# Mutating a minibinder against a winged helix-turn-helix regulator

The target was a winged helix-turn-helix transcriptional regulator from Alphaproteobacteria.

Target sequence: MLDPTLAALSDPNRRAILARLAEGEATVAEIAAPLPISQPAVSHHLKVLEEAGLILRRVDGQRRPCRIAPDALAPLEAWITRLRSAMEHNYQHLDAILAEAPEGD

Starting binder: DEEEEEEEELEEEFIAAAEFLIALLRNAKDPELKRRAKRLLKILAEMGFASEKFKEIAEEAFDLIEEDDEEQ

Predicted structure:
Amino acid sequence: MLDPTLAALSDPNRRAILARLAEGEATVAEIAAPLPISQPAVSHHLKVLEEAGLILRRVDGQRRPCRIAPDALAPLEAWITRLRSAMEHNYQHLDAILAEAPEGD
Amino acid sequence: DEEEEEEEELEEEFIAAAEFLIALLRNAKDPELKRRAKRLLKILAEMGFASEKFKEIAEEAFDLIEEDDEEQ
């Protein structure tokens, strides 16, 4: 099953948008102003982020400010928990390999 | 080599997740969001991949976590 949160985070422009939103709510225009991407490109990235559950939009008169979603971390928490369990399993395997025969340095 | 490509994709996912968590810990005003981000960032940084890019990010993460702990 695809992990839409990780797919959404894979784009450096989307990560730049999220870094701006971590500082506070912002509209498309406010997000785009310091970035080297157009407002239509920002709007597209925000849709991807919203569909992934990383941001929320609200209506404030004519403004549509975006913010980091309160539950944005839940899929990452699940993913990291799975990786940690897998890493602990592989840690025992890796440790045995390193103890047996380090290949030439 | 397909196995090397899969490892590179996982490393990119680690880096992307770490960068997001660092941004939250630096900038979020919601203290619960910061606390959750800090915990997850610790776990990612401690997992440690061999890449130089990830080591640089892990060092930044540990420095930021230490600064945040001192301010509390």

All structures and binding outcomes here were computed, and none was measured.

## 1. A17Q, N27Y, L40M

With A17Q, N27Y and L40M, the binder's predicted engagement was severely impaired. A17 had rested on target W79, N27 on target A22 and E23, and L40 on target L73, E77 and I80. The mutant could not be placed reliably, so no single mutation could be blamed.

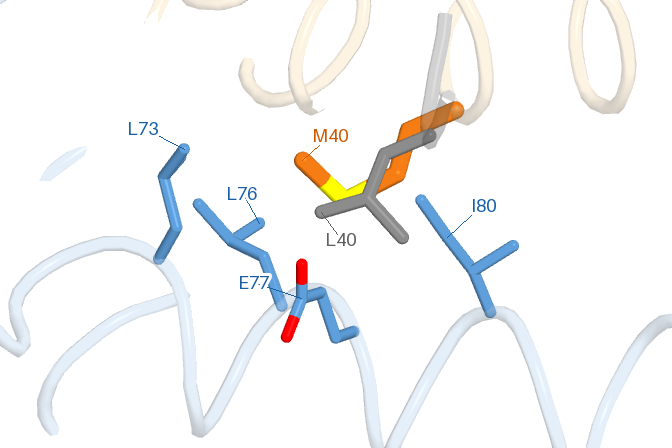
L40M beside target L73, L76, E77 and I80, with the old side chain gray, the new one orange and target residues blue. Throughout, dashed lines are the polar contacts of just the one model drawn; some don't hold up in repeat predictions, and the text doesn't count them.

## 2. F14Y, F20R

Our calculations indicated that F14Y with F20R strongly disfavored complex formation. In the binder's first helix, F14 had contacted target W79, and F20 target L9, L18, L54 and L76. No credible complex emerged, perhaps because burying a charge among leucines is costly.

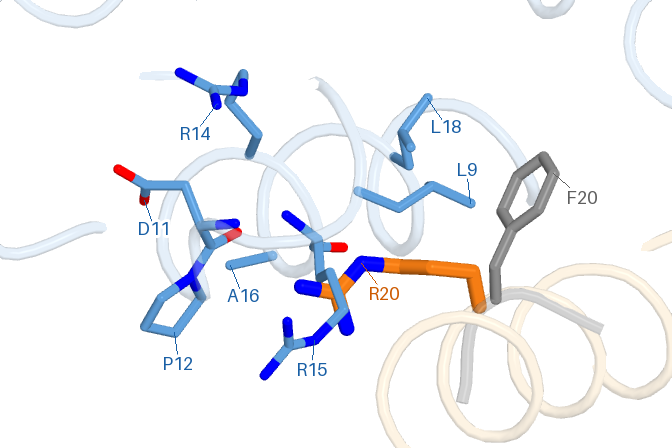
F20R overlaid on the earlier pose, near target L9, R15 and L18.

## 3. L21I, L40Y

Predicted binding after L21I and L40Y was weaker. I21 settled against target L76, which the leucine had only grazed. Y40 kept target L73 and I80 but lost E77, as did the salt bridge from binder R36. The bulky ring may have disturbed that corner.

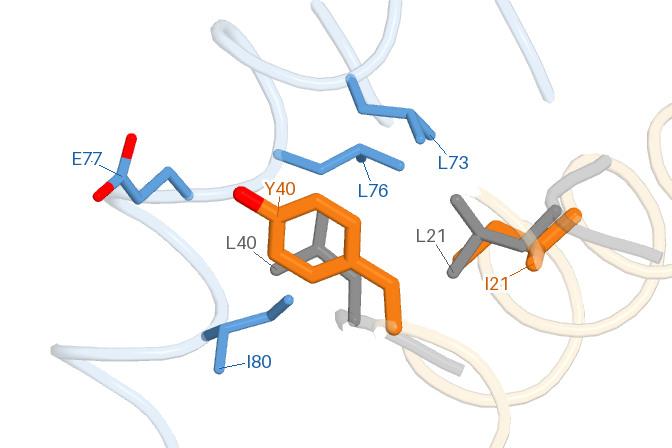
L40Y and L21I with target L73, L76, E77 and I80.

## 4. F14M, R36M, L40V

F14M, R36M and L40V left expected engagement essentially preserved. M14 reached target L83 as well as W79, M36 kept target L73 without the E77 salt bridge, and V40 retained only target E77. Gains and losses may have cancelled, and the starting design remained the incumbent.

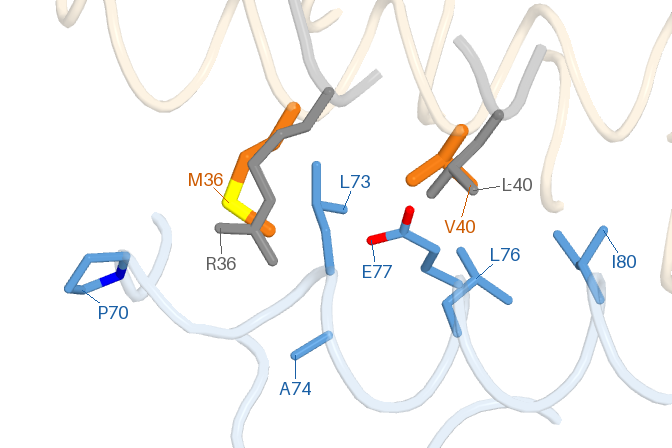
L40V and R36M near target L73, E77 and I80.

## 5. I43M, F49Y

In our calculations, I43M with F49Y favored complex formation, and this mutant became the incumbent. Both sat in the binder's second helix. M43 lay against target I80 as the isoleucine had, and neither residue at 49 held a steady contact. Binder E9 picked up target L2 and F20 traded target L54 for L73, suggesting a subtle reseating, though the contacts did not clearly explain the gain.

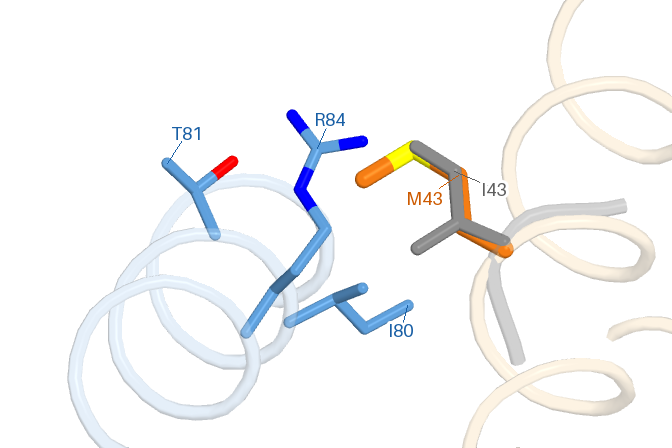
I43M beside target I80, T81 and R84.

## 6. A28L, L33F, M47E

Modelled binding after A28L, L33F and M47E was much weaker. L28, in the binder's loop, pressed on target A22, and F33 added target I68 to L73. E47 formed a salt bridge with target R84 but gave up the methionine's contacts with L83 and M87. The ion pair was probably a poor exchange for that hydrophobic cover.

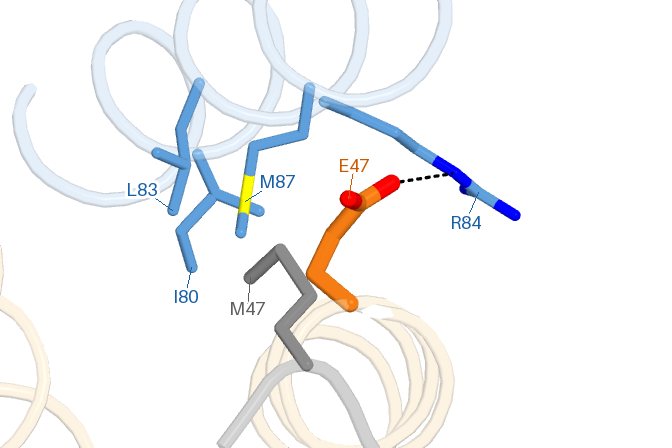
M47E with target L83, R84 and M87.

## 7. A23G, N27K, M47I

Taking on A23G, N27K and M47I enhanced predicted engagement, and all three were carried forward. G23 lost contact with target A19, but K27 reached that residue and formed a salt bridge with target E23. Binder K29 gained a backbone hydrogen bond to target A22, while I47 kept target L83, R84 and M87 covered. The new polar contacts plausibly helped, although no mutation was tested alone.

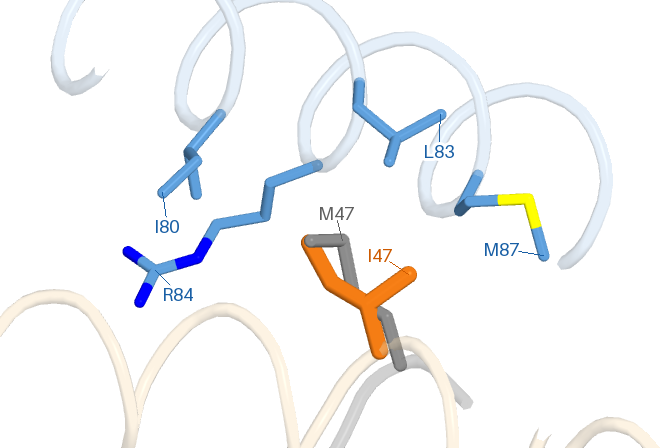
M47I with target L83, R84 and M87.

## 8. E13A, L40D

E13A with L40D was computed to be roughly neutral, so the incumbent stayed. A13 still touched target L6 and W79, suggesting that the carboxylate had mattered little. D40 lost target L73 and brought a like charge close to E77, a surprising change to tolerate.

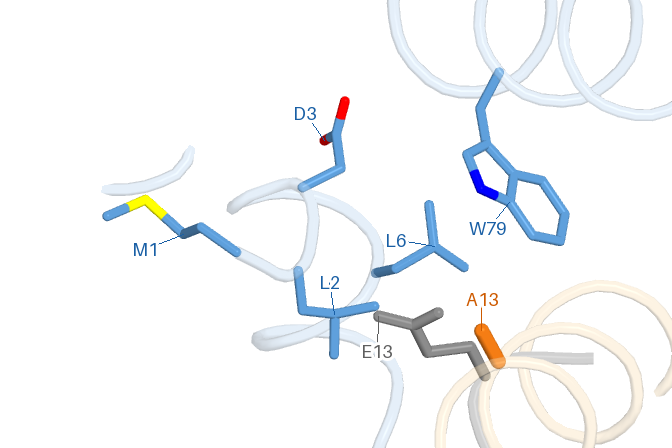
E13A near target L2, L6 and W79.

## 9. A16Y, F20H, L21R

Expected binding after A16Y, F20H and L21R was far weaker. A16 had touched target L9, F20 target L9, L18, L73 and L76, and L21 target L76. The mutant found no dependable binding mode, possibly because three polar groups now faced a leucine-rich surface.

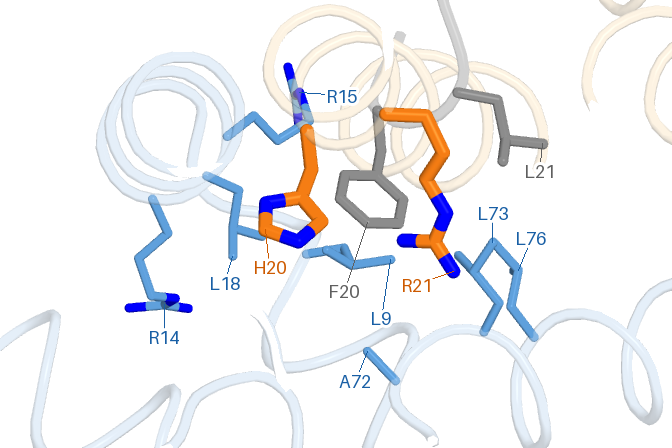
L21R and F20H overlaid on the earlier pose, near target L9, L18, L73 and L76.

## 10. E13L, F14P, L40M

With E13L, F14P and L40M, modelled engagement was badly impaired. L13 traded target L6 for L2, P14 moved from target L83 to W79, and M40 added target L76 and I80. Proline lacks the amide hydrogen that a helix needs, so it may have distorted the first helix, where binder A16 and E19 lost contacts with target L9 and R15.

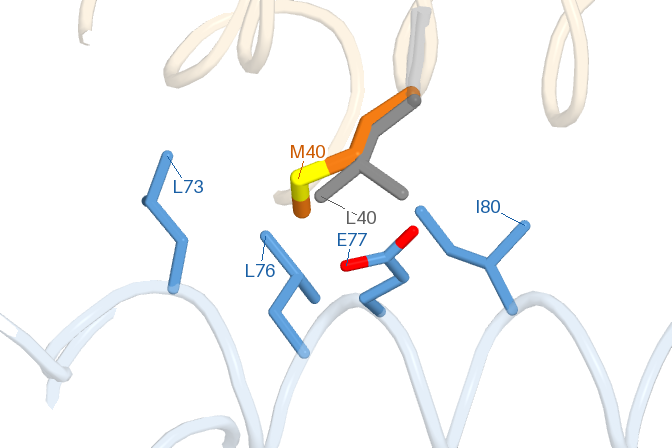
L40M with target L73, L76, E77 and I80.

## 11. E19F, A28M, R36H

Our calculations indicated that E19F, A28M and R36H together strongly disfavored the complex. F19 lost the glutamate's contact with target R15, M28 reached target A22 and I68, and H36 replaced the salt bridge to target E77 with a hydrogen bond. The whole binder shifted, perhaps pushed by bulk at 28, which had also accompanied the drop in mutant 6.

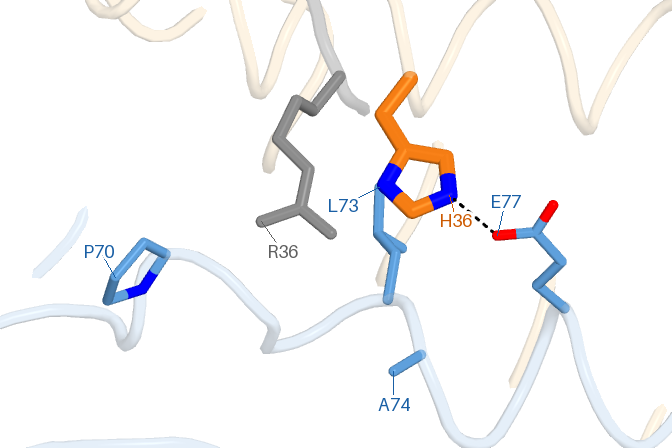
R36H beside target L73 and E77.

## 12. F20M, L44Q

Predicted binding after F20M and L44Q was much weaker. M20 kept target L9 and L18 but let go of L73 and L76. Q44 only brushed target W79 and I80, whereas the leucine had sat firmly on I80. A polar amide at this greasy spot may have been costly, but its effect was not isolated.

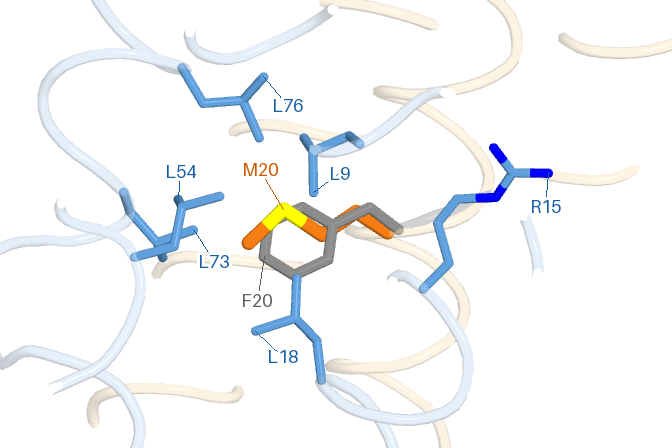
F20M among target L9, L18, L73 and L76.

## 13. D1S, A17S, R36T

D1S, A17S and R36T enhanced the expected engagement, giving a new incumbent. Position 1 still made no steady contact, and S17 skimmed target L6, L76 and W79 as the alanine had. T36 kept target L73 and dropped the E77 salt bridge, while binder L33 gained target A22. The contacts offered no clear cause, but the bridge from 36 appeared dispensable, as in mutant 4.

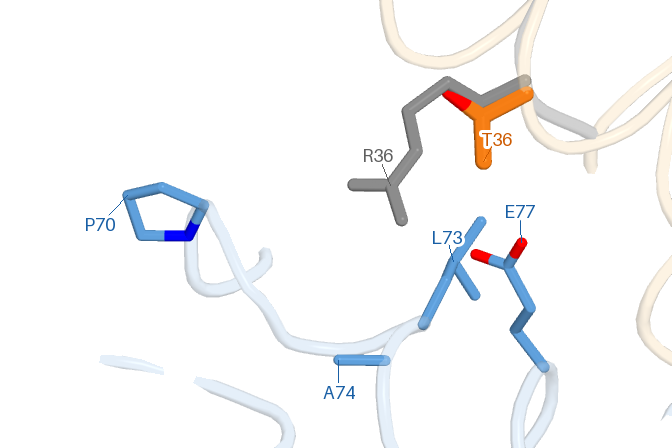
R36T beside target L73 and E77.

## 14. E13K, F20A

By our calculations, E13K with F20A was about neutral and was not retained. K13 kept target L6 and W79 despite the charge reversal. A20 held target L9 and R15 but lost L18, L73 and L76. The contacts did not explain this tolerance, which cautioned against calling the phenylalanine essential or blaming F20M alone for mutant 12.

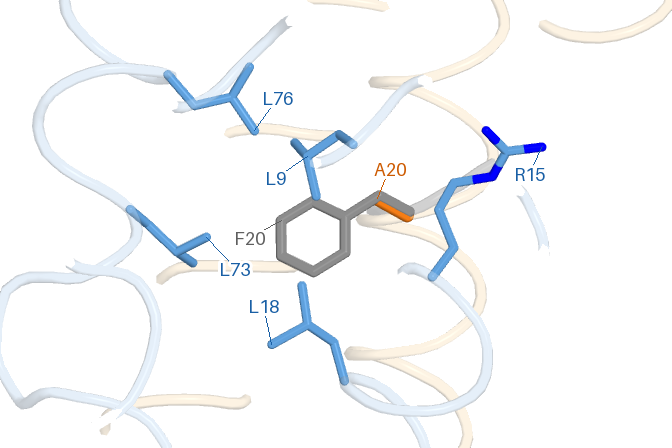
F20A with target L9, R15, L18, L73 and L76.

## 15. E9Q, E19N, L21I

Computed binding after E9Q, E19N and L21I was far weaker. Q9 remained marginal at target L2, and I21 stayed on target L76. The neutral N19 could not sustain the salt bridge to target R15, the most visible loss. Isoleucine at 21 was also suspect, having featured in mutant 3.

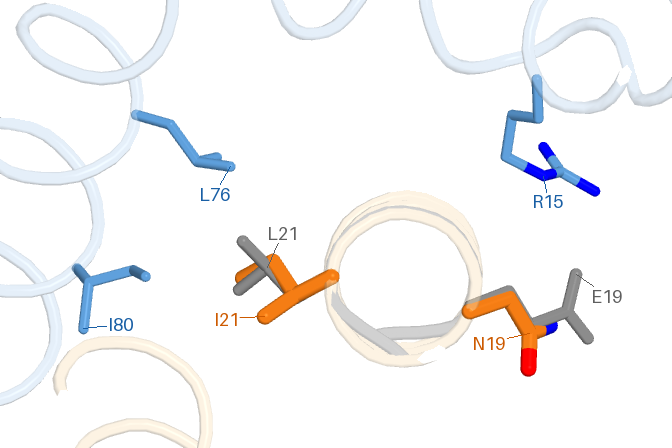
L21I and E19N with target R15, L76 and I80.

## 16. E19D, F20W, L40I

With E19D, F20W and L40I, predicted engagement was greatly impaired. D19 kept the salt bridge to target R15, and I40 kept target L73 and E77. W20 gained target L54 but lost R15, while binder E13 and L33 slipped off target W79 and A22, respectively. The larger ring or shorter acid may have strained the fit, and the bridge alone was evidently not enough.

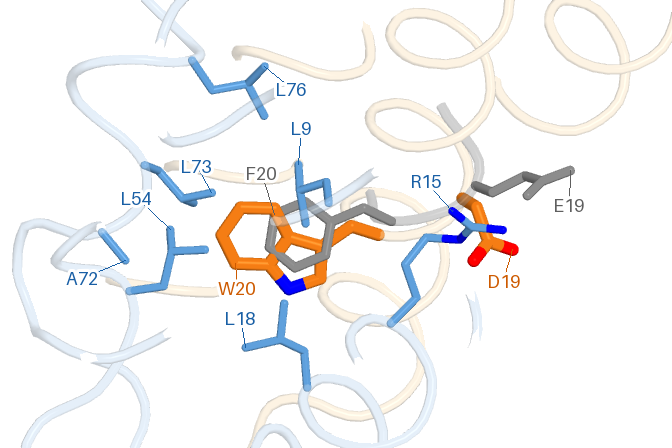
F20W and E19D with target L9, R15, L18, L54 and L76.

## What the target wants

The best design was mutant 13, predicted with a confident interface to bind far better than the start. It carried D1S, A17S, A23G, N27K, R36T, I43M, M47I and F49Y.

Final binder: SEEEEEEEELEEEFIASAEFLIGLLRKAKDPELKRTAKRLLKMLAEIGYASEKFKEIAEEAFDLIEEDDEEQ

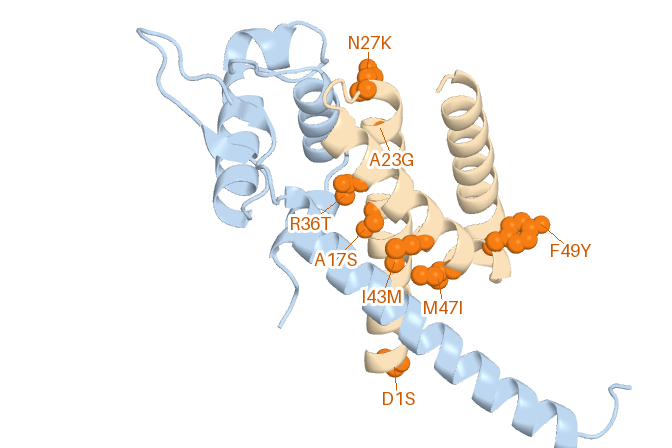
The final complex, with the target pale blue, the binder pale orange and side chains that differ from the start as orange spheres.

The predictions favored two binder helices with largely nonpolar contact faces. Binder F20, L21, L24 and L33 covered the target's leucine patch around L9, L18, L73 and L76, while M43, L44 and I47 covered target I80, L83 and M87. Complementary charges lined the edges: binder E19 with target R15, K27 with target E23, and R39 with target E77.

Position 13 tolerated alanine or lysine, 36 needed no charge, and 40 accepted valine or aspartate. Position 20 accepted alanine alongside E13K, but its other replacements all came in much poorer mutants. With the caveat that mutations always came in groups, the predictions argued against replacing E19 or L21, adding bulk at 28, putting proline in the first helix, or making 44 and 47 polar.